Interviewer: What is the target, and where does the binder sit?

Designer: It is an Rrf2 family transcriptional regulator from Bacteroidota. A 75-residue minibinder lies across a site made of helices and loops, including the target's N-terminal stretch. All structures and outcomes here are computed rather than measured, by comparing predicted interfaces.

Interviewer: The target sequence is: MKVNTKIRYGLRTMIEIADCQHNEGILQKDIADKQQISVKYLDYIIGALKLKGLIRNVGGRGSGYVLAKPASEITMLDIYTAFEPVMVVQCISDESFCERTSLCCKANLYWKHFHKQFVKILSDSNLEQIMQETKEDCAICV

The starting binder is: LRERIEALERILARADSLPGIDPAIQRMIDDAKAELRRIQATGGKLSPEDEAEERMFEMMLKADLDEHQEELEAA

Here is the predicted structure of the unmutated complex.
Amino acid sequence: MKVNTKIRYGLRTMIEIADCQHNEGILQKDIADKQQISVKYLDYIIGALKLKGLIRNVGGRGSGYVLAKPASEITMLDIYTAFEPVMVVQCISDESFCERTSLCCKANLYWKHFHKQFVKILSDSNLEQIMQETKEDCAICV
Amino acid sequence: LRERIEALERILARADSLPGIDPAIQRMIDDAKAELRRIQATGGKLSPEDEAEERMFEMMLKADLDEHQEELEAA
Repeated sequence: MKVNTKIRYGLRTMIEIADCQHNEGILQKDIADKQQISVKYLDYIIGALKLKGLIRNVGGRGSGYVLAKPASEITMLDIYTAFEPVMVVQCISDESFCERTSLCCKANLYWKHFHKQFVKILSDSNLEQIMQETKEDCAICV
Repeated sequence: LRERIEALERILARADSLPGIDPAIQRMIDDAKAELRRIQATGGKLSPEDEAEERMFEMMLKADLDEHQEELEAA
């Protein structure tokens, strides 16, 4: 389990879009420039975020991007799961795998609890909170 | 130009050897293969800005593939 490259750049992308106060949104090329992301890679990132329903174009192709819903309603779980399922161990994600080993029953319960807690952490964090914390902690962003 | 084609070919060859590639990453791999064919067909002249973009893309795709390979090895 780790926060991979896709998820890291997905969060950076969401932050830039949320930070943009223009009704016209932010252009893909401006996101790429500000966050130092390949334009071609960002196209994949944006595609996943659009499919998840987190962002939208303000107009047609080539228009800027805005959040599809308020930042307070966009959770880290939403952003994470745009790219990857939340999987802690294979045993808790595959019932047939778990049923083959009785010796793992107590360990399996611990990992189910851990998974539940991780999902809760992601669900309790929203983009509005992240934006406020990031702005306060980043003294060099002027 | 020749070094960049070879680097991209190595990335794509490794991608073909890895099982369980995420469909979204597979689309990026397929797009890279199509671009490679286009570059080989046209002789592929790039501005310094386009070359920098290609390098960033290749690095990020390589990182995704490295992360996938590490996950397979950890399993």

The first mutant is Ala24Phe, on binder helix 2, where alanine rests against target Tyr44. What happens?

Designer: Predicted binding is stronger, and this becomes the current lead. The ring keeps target Tyr44 and also reaches Lys6, Tyr41, Ile45, Ala48 and Phe83. It probably fills a largely hydrophobic hollow that a methyl group leaves empty.

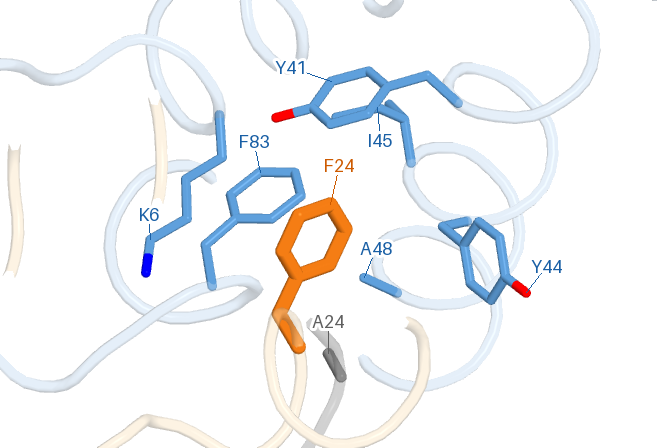
Ala24Phe, with the old side chain in gray, the new one in orange, and target Lys6, Tyr41, Tyr44, Ile45, Ala48 and Phe83 in blue. Only one of the repeated predictions is pictured each time, with dashes for its possible hydrogen bonds; a bond that most other predictions lack is treated as absent in the text.

Interviewer: What about Glu58Leu + Glu67Asp, on helix 3? Glu58 has no lasting contact, while Glu67 touches target Asn4 and hydrogen-bonds to Thr5.

Designer: The mutant is more likely to bind, by the model, so both mutations carry forward. Asp67 keeps those contacts and adds a salt bridge to target Lys2, while binder Asp64 gains a hydrogen bond to the target's Lys6 backbone. Leu58 has no steady partner, so the shorter acid is the likelier cause, though the pair is never separated.

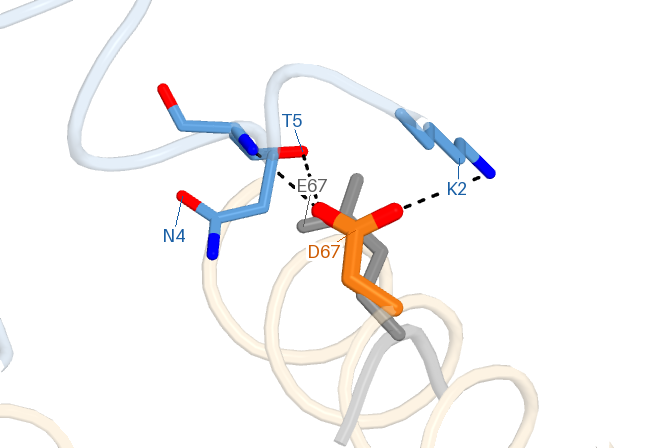
Glu67Asp beside target Lys2, Asn4 and Thr5.

Interviewer: On the same helix, Leu61 grazes target Tyr41 and Ala63 sits against Thr5. How does Leu61Tyr + Ala63Tyr fare?

Designer: Predicted binding is far weaker. Tyr63 still meets target Thr5 and Tyr61 finds no stable contact, while binder Asp64 loses its hold on target Thr5 and the Lys6 backbone. The added bulk may disturb the seating of this helix.

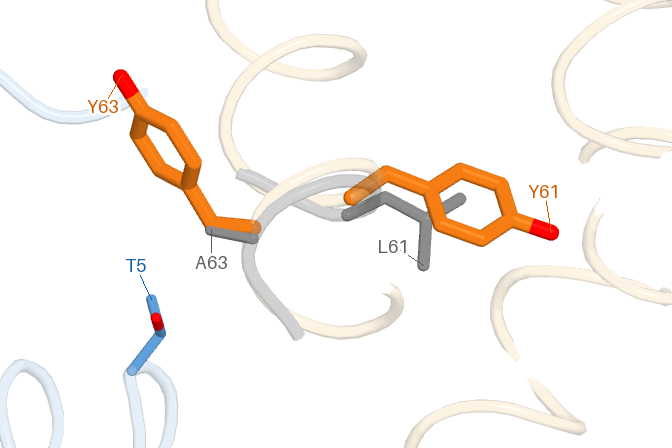
Ala63Tyr and Leu61Tyr with target Thr5.

Interviewer: Next is Glu53Lys + Phe57Tyr + Asp64Glu, all on helix 3. What do the old residues do?

Designer: Glu53 hydrogen-bonds to target Ser38 and the backbone of Val39 and Lys40. Phe57 lies against target Lys40, Tyr41 and Tyr44, and Asp64 bonds to Tyr41 and the Lys6 backbone. The model makes this mutant far less likely to bind and cannot place it reliably. Lysine cannot accept hydrogen bonds as glutamate does, but any of these mutations could be responsible.

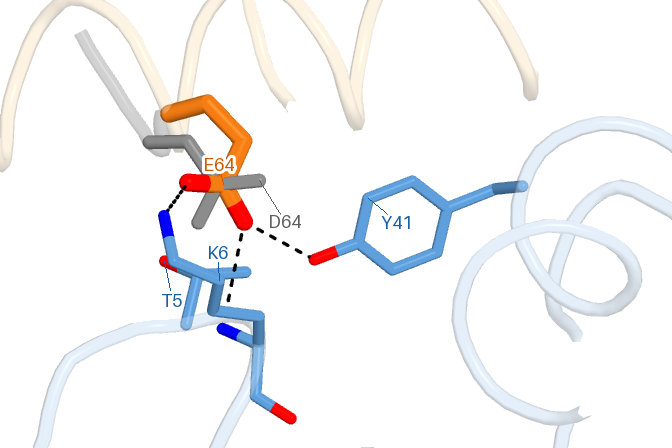
Asp64Glu near target Thr5, Lys6 and Tyr41.

Interviewer: And Met28Leu + Thr42Asn + Asp64Asn? Besides that aspartate, it changes helix 2, where Met28 touches target Tyr41 and Tyr44 and Thr42 has no regular partner.

Designer: Predicted binding is about the same, and the current lead stays. Leu28 covers both tyrosines, and Asn64 keeps the bond to target Tyr41 but loses the one to Lys6. This suggests that position 64 can do without a charge, at least in this combination.

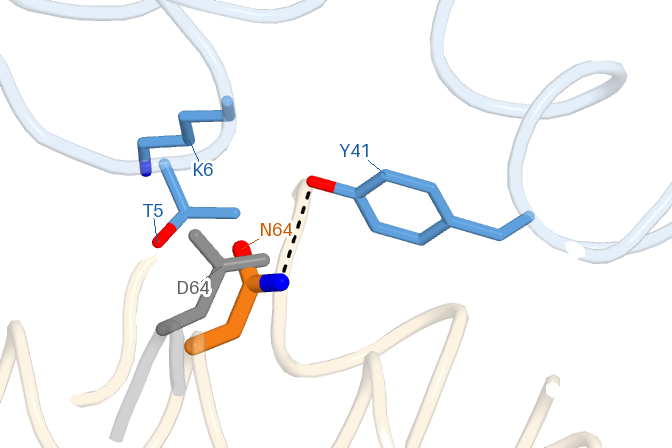
Asp64Asn with target Thr5, Lys6 and Tyr41.

Interviewer: Phe57Trp enlarges the ring lying against target Lys40, Tyr41 and Tyr44. What follows?

Designer: By the model, it is about as likely to bind, so phenylalanine remains. Tryptophan meets the same residues, so there seems to be room for a larger ring but little to gain.

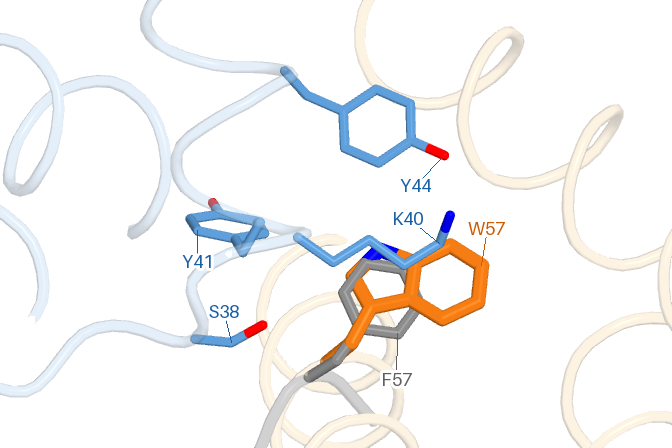
Phe57Trp among target Ser38, Lys40, Tyr41 and Tyr44.

Interviewer: And Phe57Leu, which replaces that ring with an aliphatic side chain?

Designer: Predicted binding is weaker. Leu57 touches target Ser38 and Lys40 but neither tyrosine, and binder Phe24 loses target Lys6, Ile45 and Phe83. An aromatic ring at 57 may help seat the neighboring helix too.

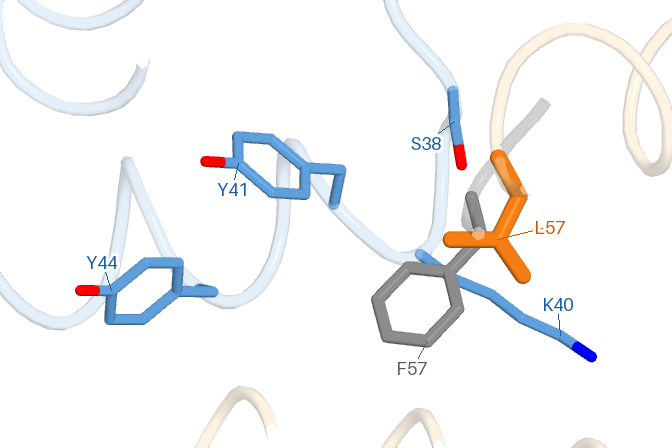
Phe57Leu among target Ser38, Lys40, Tyr41 and Tyr44.

Interviewer: Consider Asp22Asn + Arg27Val + Leu61Lys. Asp22, in a binder loop, forms a salt bridge with target Lys6 but lies near Glu84. Arg27, on helix 2, leans on target Tyr44, and Leu61 skims Tyr41.

Designer: This mutant is far less likely to bind, by the model, and has no dependable bound arrangement. Losing the salt bridge may outweigh any relief from repulsion by target Glu84, and valine is a poor helix former, but the effects cannot be told apart.

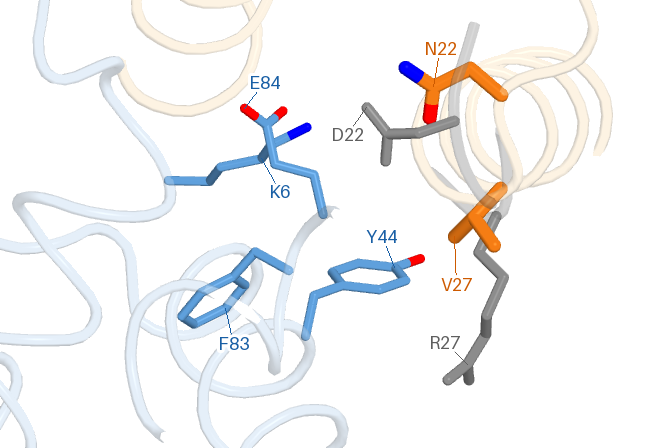
Asp22Asn and Arg27Val, laid onto the earlier design's pose, with target Lys6, Tyr44, Phe83 and Glu84.

Interviewer: Phe24Ala + Asp64Leu changes the ring beside target Ile45 and Phe83, and the acid bonded to target Tyr41 and Lys6. What is the result?

Designer: Predicted binding is much weaker, and the binder's placement is uncertain. Alanine presumably empties the hollow again, while leucine's side chain cannot make aspartate's hydrogen bonds. Both may contribute.

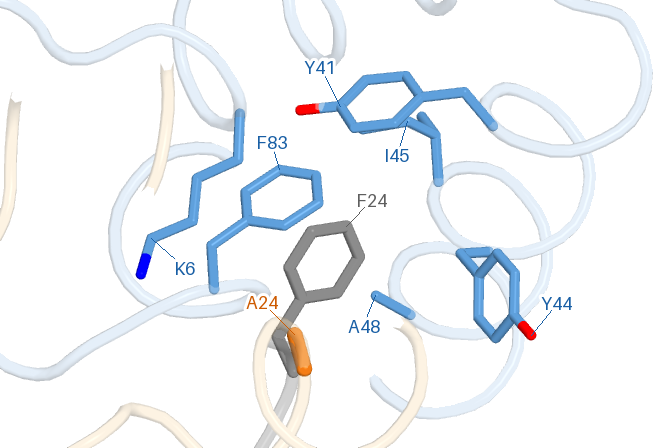
Phe24Ala, laid onto the earlier design's pose, with target Lys6, Tyr41, Tyr44, Ile45, Ala48 and Phe83.

Interviewer: Back at the ring against target Lys40, Tyr41 and Tyr44, what does Phe57Ile do?

Designer: The model finds it far less likely to bind, with no trustworthy pose. Like leucine, isoleucine lacks a flat aromatic face, and its branch close to the backbone may fit this helix position even less well.

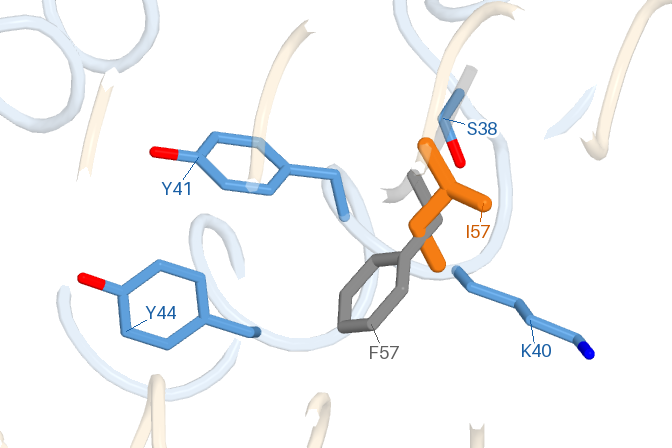
Phe57Ile with target Ser38, Lys40, Tyr41 and Tyr44.

Interviewer: How about Asp64Trp, where the aspartate sits among target Thr5, Lys6 and Tyr41?

Designer: Predicted binding is far weaker, and no convincing complex emerges. The indole is probably too large for a spot that holds a short polar group against the target's backbone.

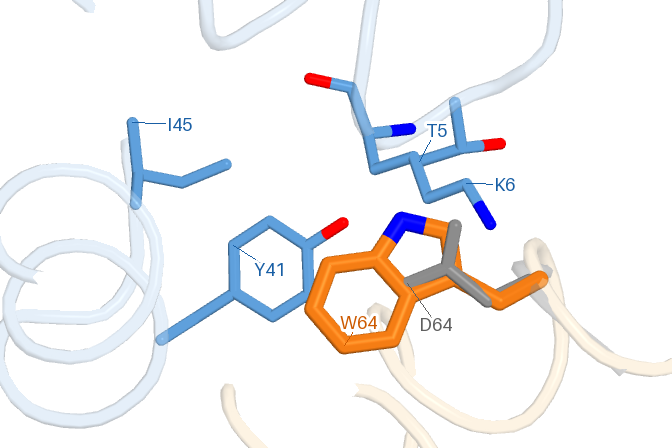
Asp64Trp, laid onto the earlier design's pose, with target Thr5, Lys6, Tyr41 and Ile45.

Interviewer: Leu1Gly changes the binder's N-terminal loop residue, which has no persistent target contact. How does it compare?

Designer: Predicted binding is stronger, and Gly1 joins the current lead. Glycine has no steady contact either. Binder Met60 picks up target Tyr9, but the contacts do not really explain this result.

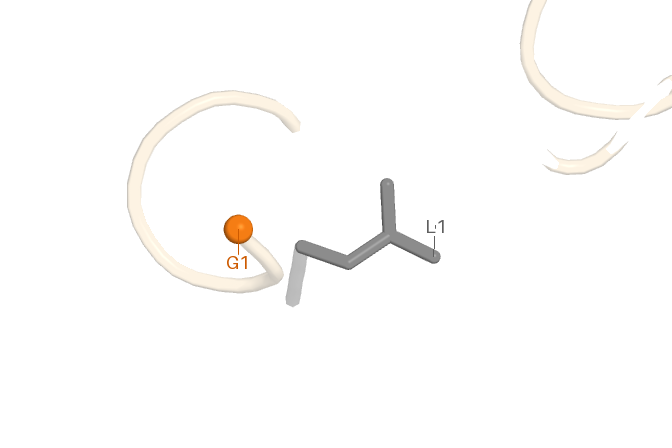
Leu1Gly, with no target residue close enough to draw.

Interviewer: What of Ile25Phe + Glu71Ser? Ile25, on helix 2, only brushes target Lys6, and Glu71, on helix 3, lies near the like charge of target Glu84.

Designer: It is less likely to bind, by the model. Phe25 still only brushes that lysine, and Ser71 has no lasting partner. Removing a repulsion might be expected to help, so the contacts leave the loss unexplained.

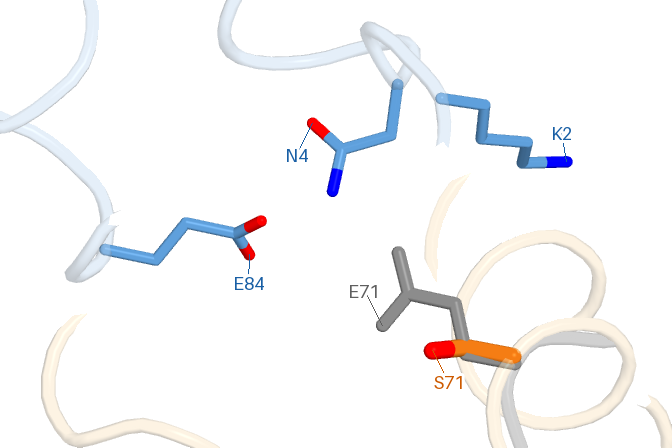
Glu71Ser with target Lys2, Asn4 and Glu84.

Interviewer: Asp64Gln puts a longer amide where aspartate touches target Thr5 and bonds to Tyr41 and the Lys6 backbone. What happens?

Designer: Predicted binding is far weaker. Gln64 keeps the Tyr41 bond and lies against Lys6, but loses the backbone bond and Thr5. Asparagine loses those too and is tolerated in its combination, so the extra length looks like the problem.

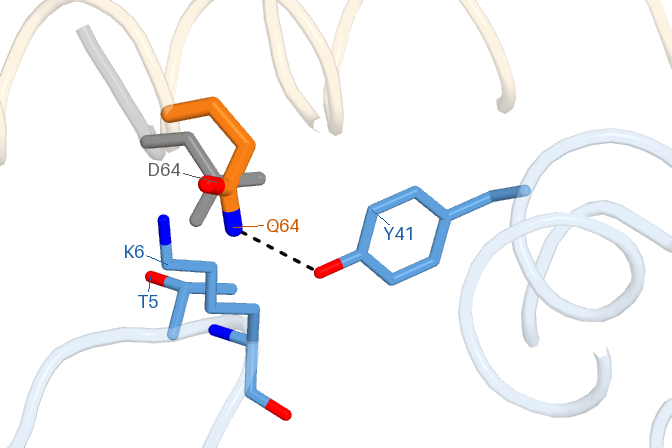
Asp64Gln beside target Thr5, Lys6 and Tyr41.

Interviewer: And Asp64Glu alone, keeping the charge among those same partners?

Designer: By the model, it is much less likely to bind. Yet Glu64 retains both hydrogen bonds and adds a salt bridge with target Lys6. Elsewhere, binder Phe24 loses target Ala48, and binder Met60 loses target Ile37 and Ser38. The longer side chain may satisfy its own partners while nudging the rest of the interface out of place.

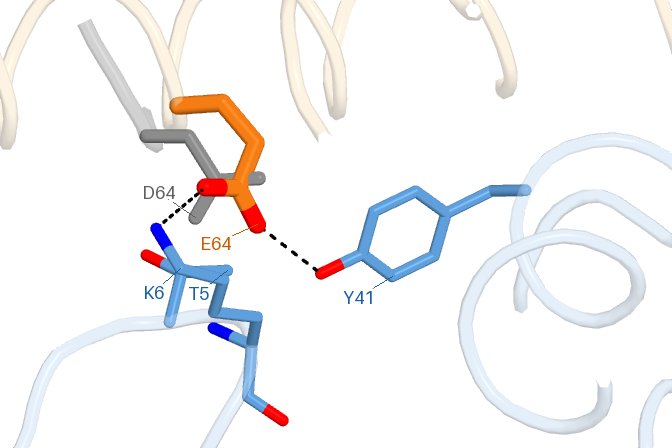
Asp64Glu beside target Thr5, Lys6 and Tyr41.

Interviewer: Glu53Asp + Met56Arg + Met60Gln runs along helix 3. Glu53 bonds to target Ser38 and the Val39 and Lys40 backbone. Both methionines touch target Ile37 and Ser38, and Met60 also meets Tyr9 and Tyr41. How does it fare?

Designer: Predicted binding is stronger, making this the current lead. Asp53 keeps the backbone bonds but gives up the bond to Ser38. Arg56 hydrogen-bonds to target Gln36, and Gln60 to target Tyr9 and the backbone of Gln36 and Ser38. Polar side chains plausibly suit this loop's exposed polar groups better than methionine does, though no single mutation can take the credit.

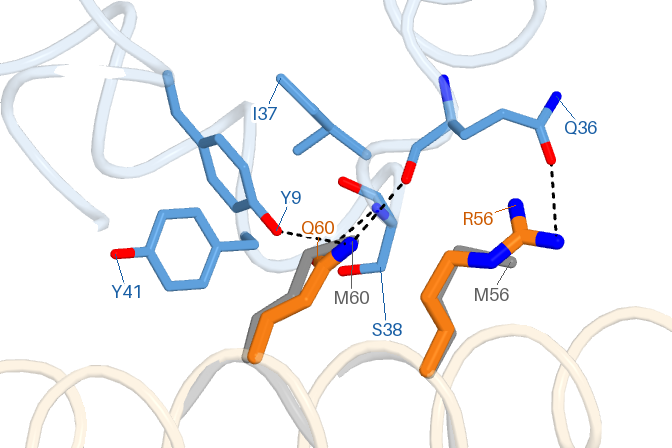
Met60Gln and Met56Arg with target Tyr9, Gln36, Ile37, Ser38 and Tyr41.

Interviewer: Which design ranks highest overall?

Designer: That one, with far stronger predicted binding than the start. It carries Leu1Gly + Ala24Phe + Glu53Asp + Met56Arg + Glu58Leu + Met60Gln + Glu67Asp.

Its sequence is: GRERIEALERILARADSLPGIDPFIQRMIDDAKAELRRIQATGGKLSPEDEADERRFLMQLKADLDDHQEELEAA

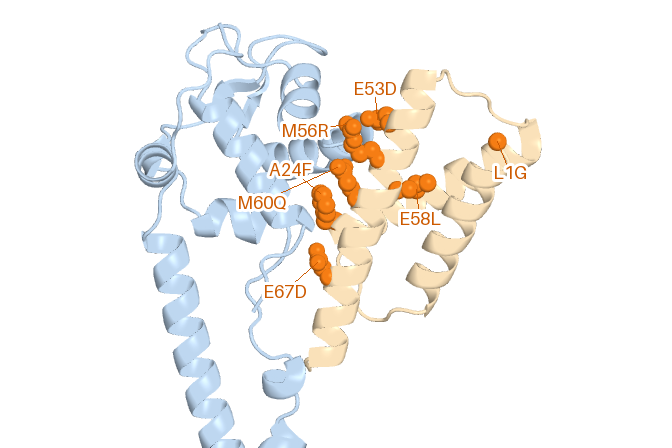
The final complex, with the target in pale blue, the binder in pale orange, and side chains that differ from the start as orange spheres.

Interviewer: So what does this target want from a binder?

Designer: The predictions favor an aromatic center around target Tyr41 and Tyr44: phenylalanine at binder position 24, reaching toward target Ile45, Ala48 and Phe83, and phenylalanine or tryptophan at 57. Position 64 calls for a short polar side chain, with aspartate the best supported.

Around that center, they favor polar partners for the target's loops and backbone, though this evidence comes from combined mutations. Binder Asp53, Arg56 and Gln60 follow the target from Gln36 to Lys40, binder Asp67 engages target Lys2 and Thr5, and binder Asp22 pairs with target Lys6.

They disfavor alanine at 24, leucine or isoleucine at 57, tyrosines at 61 and 63 together, and longer or bulkier residues at 64, even one that offers an extra salt bridge.